The target was the bacterial leucine-responsive regulatory protein.

Target sequence: MAMDALDRNLLADLAADGRISYAELGRKYGLTRVGIKARVEKLRDEGIIERFTVVINPEKIGKNVSAFFEIDVEPFSLDQLAEELSQEDVVENLYLMTGASTLHMHALLEDMGHLERFVLDRIYSKRGIIRVRTHVILRRYKSRRGGARL

Starting minibinder sequence: QEEREAFLEEEARRRARRVRRLYLALENLKPSSIRSIEVDKRKGEVRIFEPDSDTPAFVVDLRDEADVDEKEEELYARAKEERRREEEEEERQ

The predicted pose of the binder on its target:
Amino acid sequence: MAMDALDRNLLADLAADGRISYAELGRKYGLTRVGIKARVEKLRDEGIIERFTVVINPEKIGKNVSAFFEIDVEPFSLDQLAEELSQEDVVENLYLMTGASTLHMHALLEDMGHLERFVLDRIYSKRGIIRVRTHVILRRYKSRRGGARL
Amino acid sequence: QEEREAFLEEEARRRARRVRRLYLALENLKPSSIRSIEVDKRKGEVRIFEPDSDTPAFVVDLRDEADVDEKEEELYARAKEERRREEEEEERQ
Repeated sequence: MAMDALDRNLLADLAADGRISYAELGRKYGLTRVGIKARVEKLRDEGIIERFTVVINPEKIGKNVSAFFEIDVEPFSLDQLAEELSQEDVVENLYLMTGASTLHMHALLEDMGHLERFVLDRIYSKRGIIRVRTHVILRRYKSRRGGARL
Repeated sequence: QEEREAFLEEEARRRARRVRRLYLALENLKPSSIRSIEVDKRKGEVRIFEPDSDTPAFVVDLRDEADVDEKEEELYARAKEERRREEEEEERQ
């Protein structure tokens, strides 16, 4: 779908501050609030804007362990495992990587005990699991949640 | 037939419990002391890597209870030593 320059500017502003009002955007670009609203609604309807949400600081809500997993799984089991893992609330990202049937996953957990239970109960126990490598993330320098930026 | 399946299932549960024991032991270490934990279900091994090394500091054979016991004991001893060193460092400050 083609976007014009205004659409790209609106996306950039909304990505920086999702609470910016349509009235403020109208003043910035010389349009009415209704005109801005119509453009944003079109971007949502077309799926260019997937959703509006908040970025939550995990540590402030008791998610003190961030872990990255590399999961080797038998090809026959891959799709079912990925579907099951994608339903887990603790899972932030889940990707199939190039190469031999490997999933890469990021999860936010309460503590190391929660990490242990998650690995054993939700990964290791599953059919087709070959190997699980876990890295505990020590520090978050940058995390972009909410997808692409222009 | 049923006896064979029960034996294999019991063996799988024993290995899972051994993995759990190792994770619980690792929980007592600082996260920065461990680079990664690799559970190899196919080989029946757990490999534990320290920072700055691509060779595992621990290779634990999940089929060998004595090896698991030894490595678990080593991990707990290491965690206790970490706490002792941190306490001594704080007292000097």

Every structure and binding outcome here was computed, and none came from measurement.

The first step made the binder mutations R15->K/L62->H, and predicted affinity decreased sharply. Position 15 in the first helix and loop position 62 only grazed target Y124, before and after. The losses appeared elsewhere: binder Y23 left target V119 and T134, and binder S32 left target L138. The contacts at the mutated sites did not explain why.

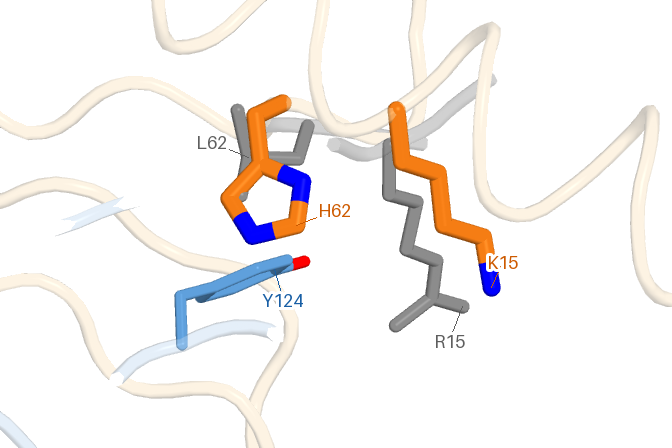
R15->K/L62->H beside target Y124, with old side chains in gray, new ones in orange and target residues in blue. Throughout, dashed lines are the polar contacts of just the one model drawn; the text counts only contacts that most of the models share.

R20->K/K41->I scored far below the baseline, still the starting design. Binder R20, in the first helix, had formed a salt bridge with target E116 and rested against L120. Binder loop residue K41 had hydrogen-bonded to the backbone of target Y124 and K126, which an isoleucine side chain cannot do. The variant could not be placed reliably, so its contacts were unknown.

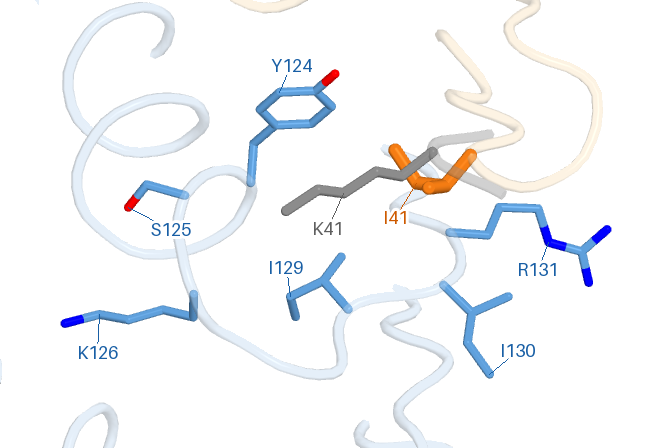
K41->I overlaid on the baseline pose, with target Y124, S125, K126 and I129.

With I37->V/K41->Y, predicted affinity was much lower. I37, in the binder's first strand, had paired its backbone with that of target T134, a bond valine could in principle keep. No dependable complex emerged, but a bulky ring may have fitted poorly where the slender lysine had reached the target backbone.

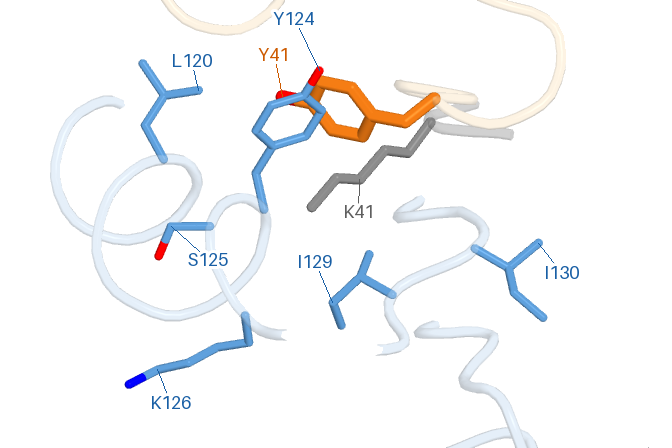
K41->Y superimposed on the baseline pose, near target L120, Y124, K126 and I129.

The K41->Q/R47->D variant was expected to be a far weaker binder. Aspartate in the binder's second strand might have relieved the repulsion between R47 and target R131, and glutamine can donate hydrogen bonds, yet the binding mode was unresolved. Lysine's charge and reach possibly mattered more.

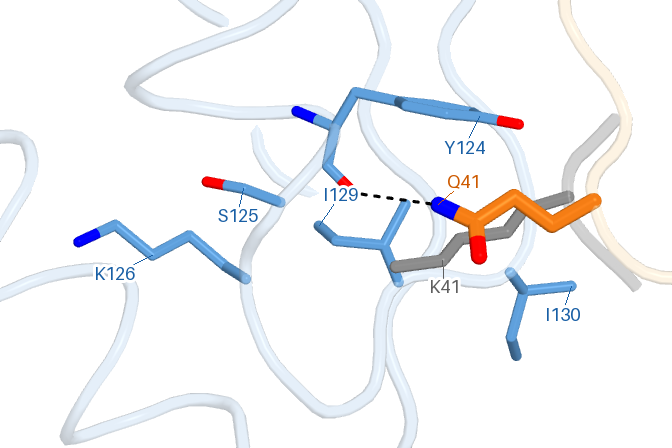
K41->Q beside target Y124, S125, K126, I129 and I130.

E27->R/R35->K left predicted affinity about the same, and the baseline was retained. Binder helix position 27 lay against target M112 with either charge, suggesting that this contact relied on the side chain's carbon stem. On the binder strand, lysine brushed target T134 and H135 as lightly as arginine had.

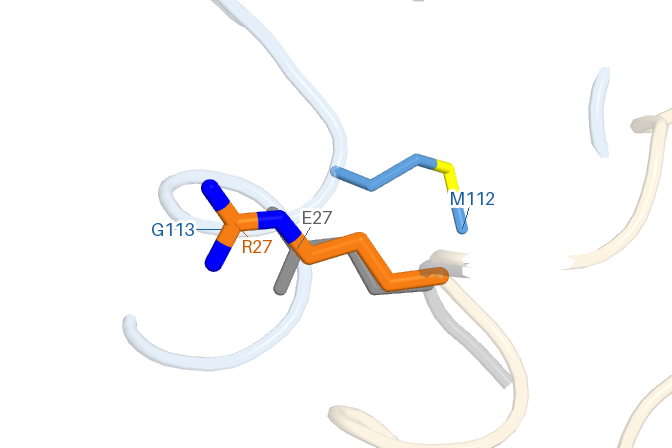
E27->R next to target M112 and G113.

After R20->F/S36->G, predicted affinity decreased steeply. Phenylalanine could not replace the salt bridge to target E116, while glycine removed a side chain that had touched target R133 and H135 and may have loosened the binder strand. No trustworthy bound structure was available to distinguish these effects.

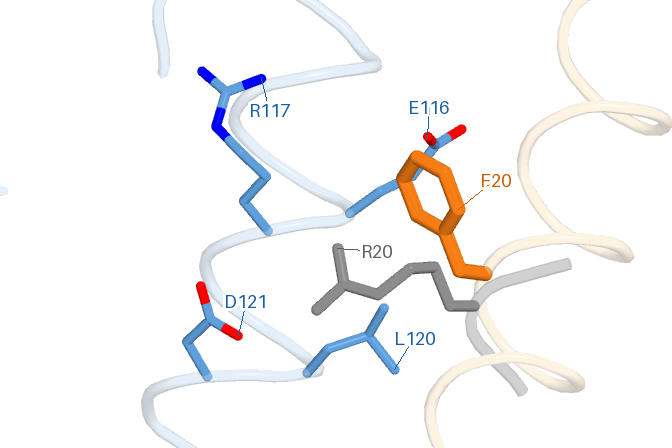
R20->F among target E116, R117, L120 and D121.

The next step, R20->T/E38->W, scored below the baseline. Threonine kept contact with target L120 but lost E116. On the binder strand, tryptophan lay against target R133 without glutamate's salt bridges to R131 and R133. Binder D40 gained a bridge to target R131, apparently too little compensation.

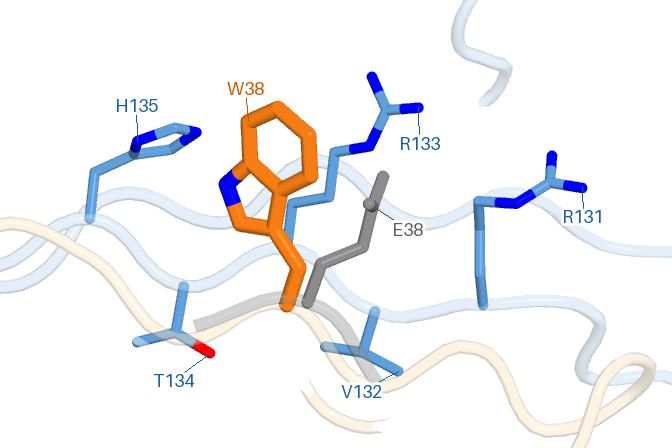
E38->W along the target strand from R131 to H135.

Y23->A/S32->D gave a much lower predicted affinity. From the binder helix, Y23 had covered target E116 and V119 and hydrogen-bonded to T134, while binder loop residue S32 had met target L138. The variant's placement was uncertain, but removing the ring plausibly left a gap in the interface.

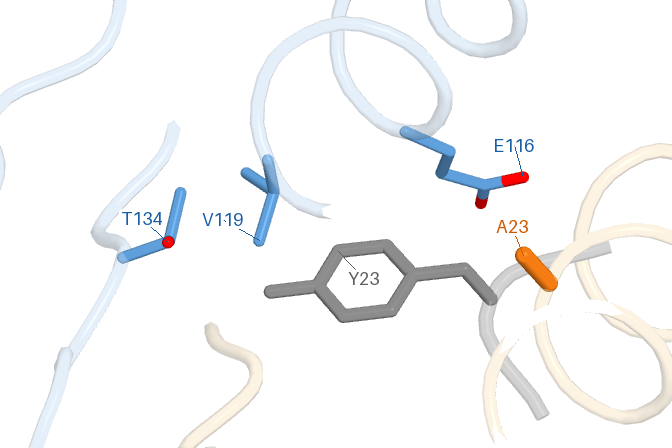
Y23->A facing target E116, V119 and T134.

With Y23->F/L24->R, predicted affinity increased, and this design became the baseline. Phenylalanine kept the ring against target E116 and V119, giving up the hydrogen bond to T134. Its helix neighbor L24 had made no lasting target contact, whereas R24 formed a salt bridge with target E116. Binder V39 also settled against target V132. The hydroxyl thus seemed dispensable and the added charge pair useful, although neither mutation was tested alone.

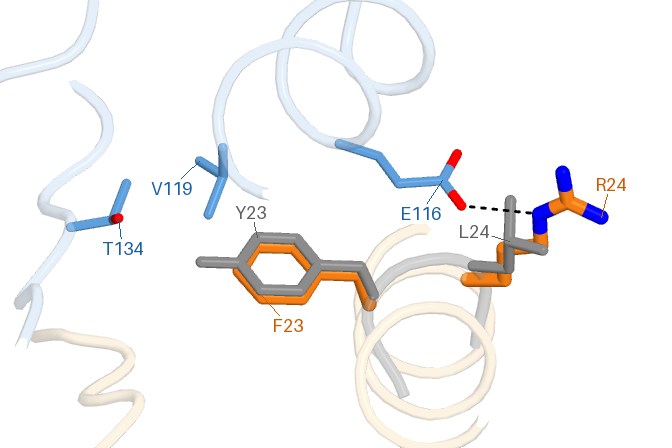
Y23->F/L24->R with target E116, V119 and T134.

E38->A/L62->Q scored far below this new baseline. Alanine still touched target R133 but lost the salt bridges to it and to R131, and binder R42 lost its backbone bond to target I130. A new hydrogen bond from binder Q62 to target Y124 seemingly could not offset the looser hold along the strand.

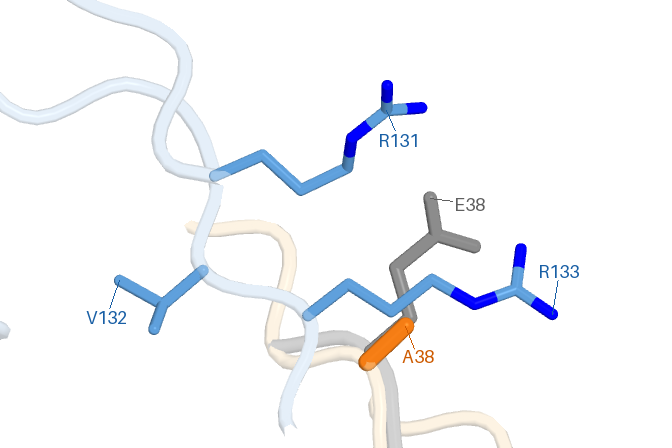
E38->A opposite target R131, V132 and R133.

R20->M/E38->R was expected to make a much weaker binder. In the baseline, binder R20 bridged to both E116 and D121 of the target. Methionine removed that charge, and arginine at binder position 38 put a positive group where target R131 and R133 had met a negative one. Poorer charge matching was a likely cause, though no reliable complex showed it.

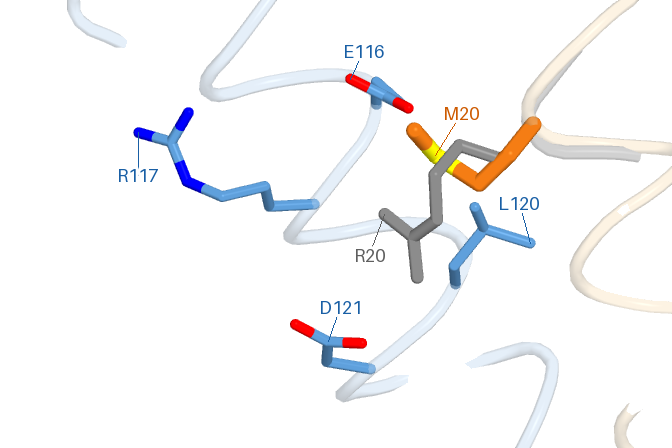
R20->M laid over the baseline pose, with target E116, R117, L120 and D121.

For I37->Q/K41->F, predicted affinity was far lower. Glutamine made a nonpolar strand position polar, and the phenyl ring could not hydrogen-bond to the backbone of target Y124 and K126. As with every other replacement of binder K41, no convincing bound arrangement was found, although a second mutation was always present.

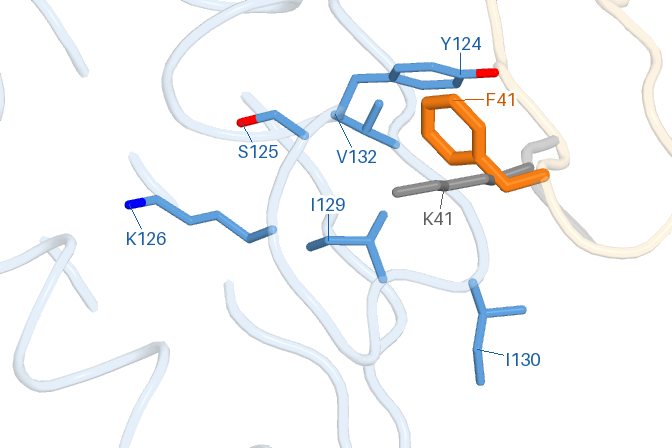
K41->F mapped onto the baseline pose, near target Y124, K126, I129 and I130.

R15->Y/R20->L brought a large decrease in predicted affinity. Binder R15 had only skimmed target Y124, so suspicion fell on position 20, where leucine might suit target L120 but could not pair with E116 or D121. The new contacts could not be established.

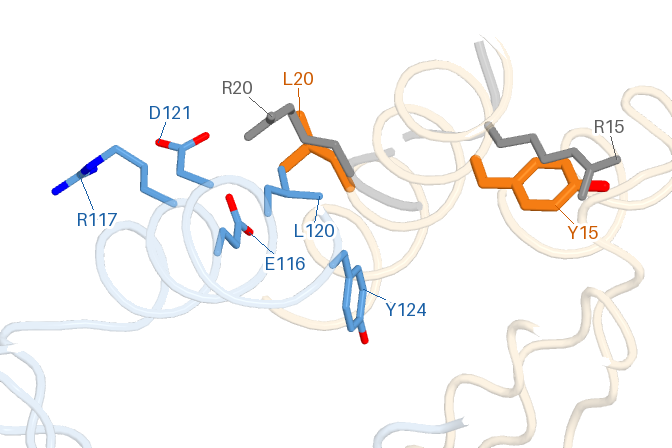
R15->Y/R20->L with target E116, R117, L120, D121 and Y124.

The P31->L/E38->R variant was expected to be a weaker binder. In the binder loop, proline had scarcely reached target L138, whereas leucine met M112 and V136. Binder R38 still lay along target R131 and R133, but like charges now stood close where salt bridges had been, which probably outweighed the added nonpolar contact.

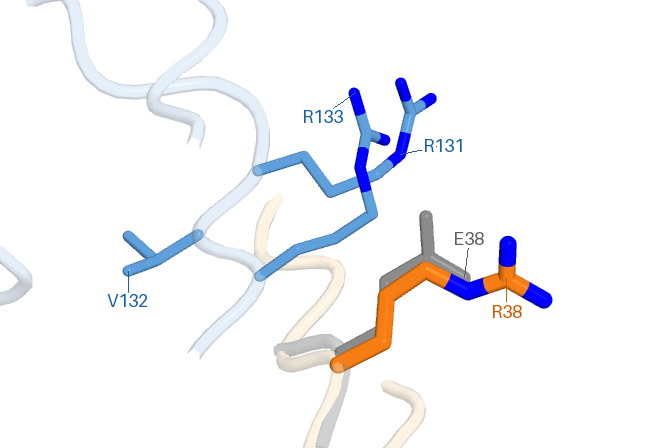
E38->R beside target R131, V132 and R133.

Predicted affinity decreased greatly with V39->K/R42->Y. Binder V39 had nestled against target Y124 and V132, an unpromising place for a charge. Binder loop residue R42 had made a salt bridge to target E74 that tyrosine could not reproduce. Either change might explain why the variant had no well-defined position on the target.

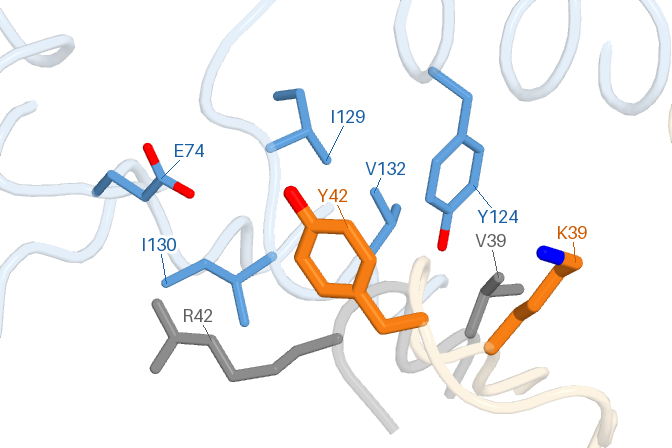
V39->K/R42->Y with target E74, Y124, I129, I130 and V132.

A16->L/E38->W scored about level with the baseline and was not kept. Leucine in the binder helix reached target L120 as well as Y124, while tryptophan again touched target R133 with no salt bridge. Binder R35 gained a backbone bond to target V136. Gains may have balanced losses, so glutamate at position 38 did not appear indispensable.

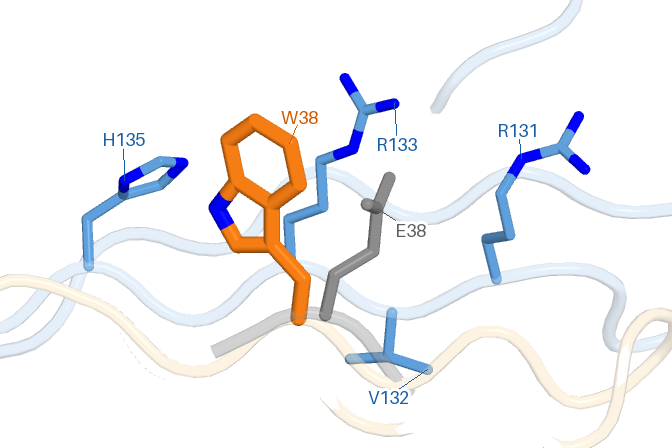
E38->W near target R131, V132, R133 and H135.

E27->L/V39->L scored above the baseline and replaced it. Binder E27 had touched target M112 and hydrogen-bonded to the backbone of G113, but sat near the like charge of E116. Leucine gave up that bond, removed the repulsion and lay against target M112, L115 and E116. Binder L39 kept its contact with target Y124 and its backbone bond to V132, though it no longer packed against the latter. Binder F23 additionally reached target L120 and T134, and binder F49 met target R133. Broader nonpolar packing was a plausible cause, but the credit belonged to the pair.

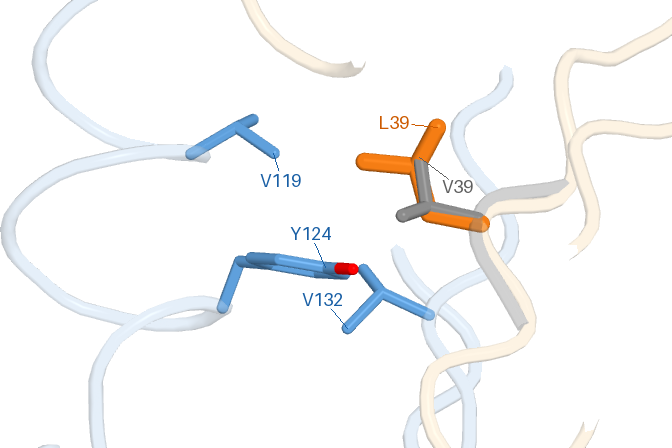
V39->L among target V119, Y124 and V132.

With R35->F/I37->T, predicted affinity was much lower. Binder R35, though close to the positive target R133, had made a backbone hydrogen bond to target H135, whereas phenylalanine found no stable contact. Threonine kept the backbone pairing with target T134, and binder S36 gained a hydrogen bond to target H135. However, binder F23 withdrew from target L120 and T134, and binder R20 lost packing against target E116, suggesting that the strand mutations had unsettled the helix.

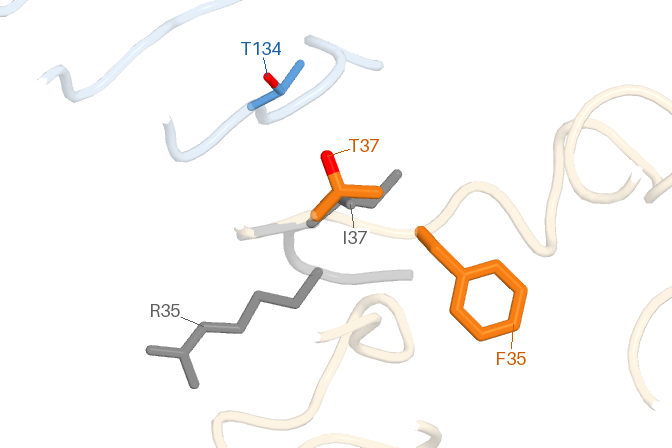
R35->F/I37->T with target T134.

The best design overall carried Y23->F/L24->R/E27->L/V39->L and was expected to be a far stronger binder than the starting design.

Final sequence: QEEREAFLEEEARRRARRVRRLFRALLNLKPSSIRSIELDKRKGEVRIFEPDSDTPAFVVDLRDEADVDEKEEELYARAKEERRREEEEEERQ

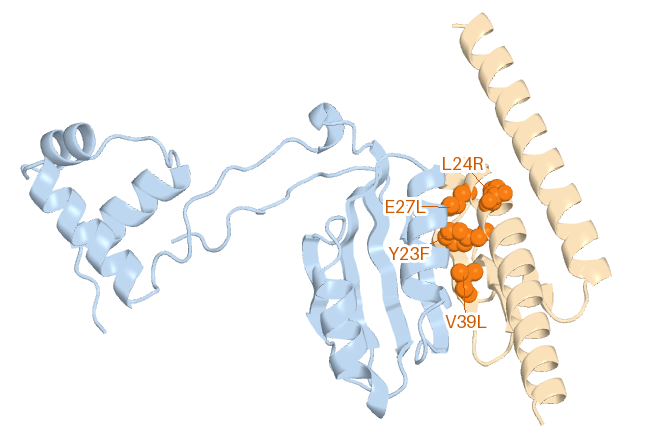
The whole final complex, with the target in pale blue, the binder in pale orange and the side chains of Y23->F/L24->R/E27->L/V39->L as orange spheres.

The predictions favored a binder that laid a helix against the target's helix and paired a strand with the target's strand. On the binder helix, they favored a ring at position 23 and leucine at 27, covering target M112, L115, V119 and L120, with V19 against target L120 and Y124. Arginines at binder positions 20 and 24 complemented target E116, and the former also reached D121.

Along the binder strand, the preferred design used nonpolar I37 and L39 for backbone pairing with target T134 and V132, and E38 to face target R131 and R133, although tryptophan was tolerated there in one combination. In the following loop, binder K41 held the target backbone at Y124 and K126, and binder R42 paired with target E74.

The predictions disfavored variants that replaced binder R20 or K41, removed the ring at 23, made 37 or 39 polar, or put alanine or arginine at 38. Because every step combined two mutations, these preferences remained inferences, best supported where different substitutions at one position pointed the same way.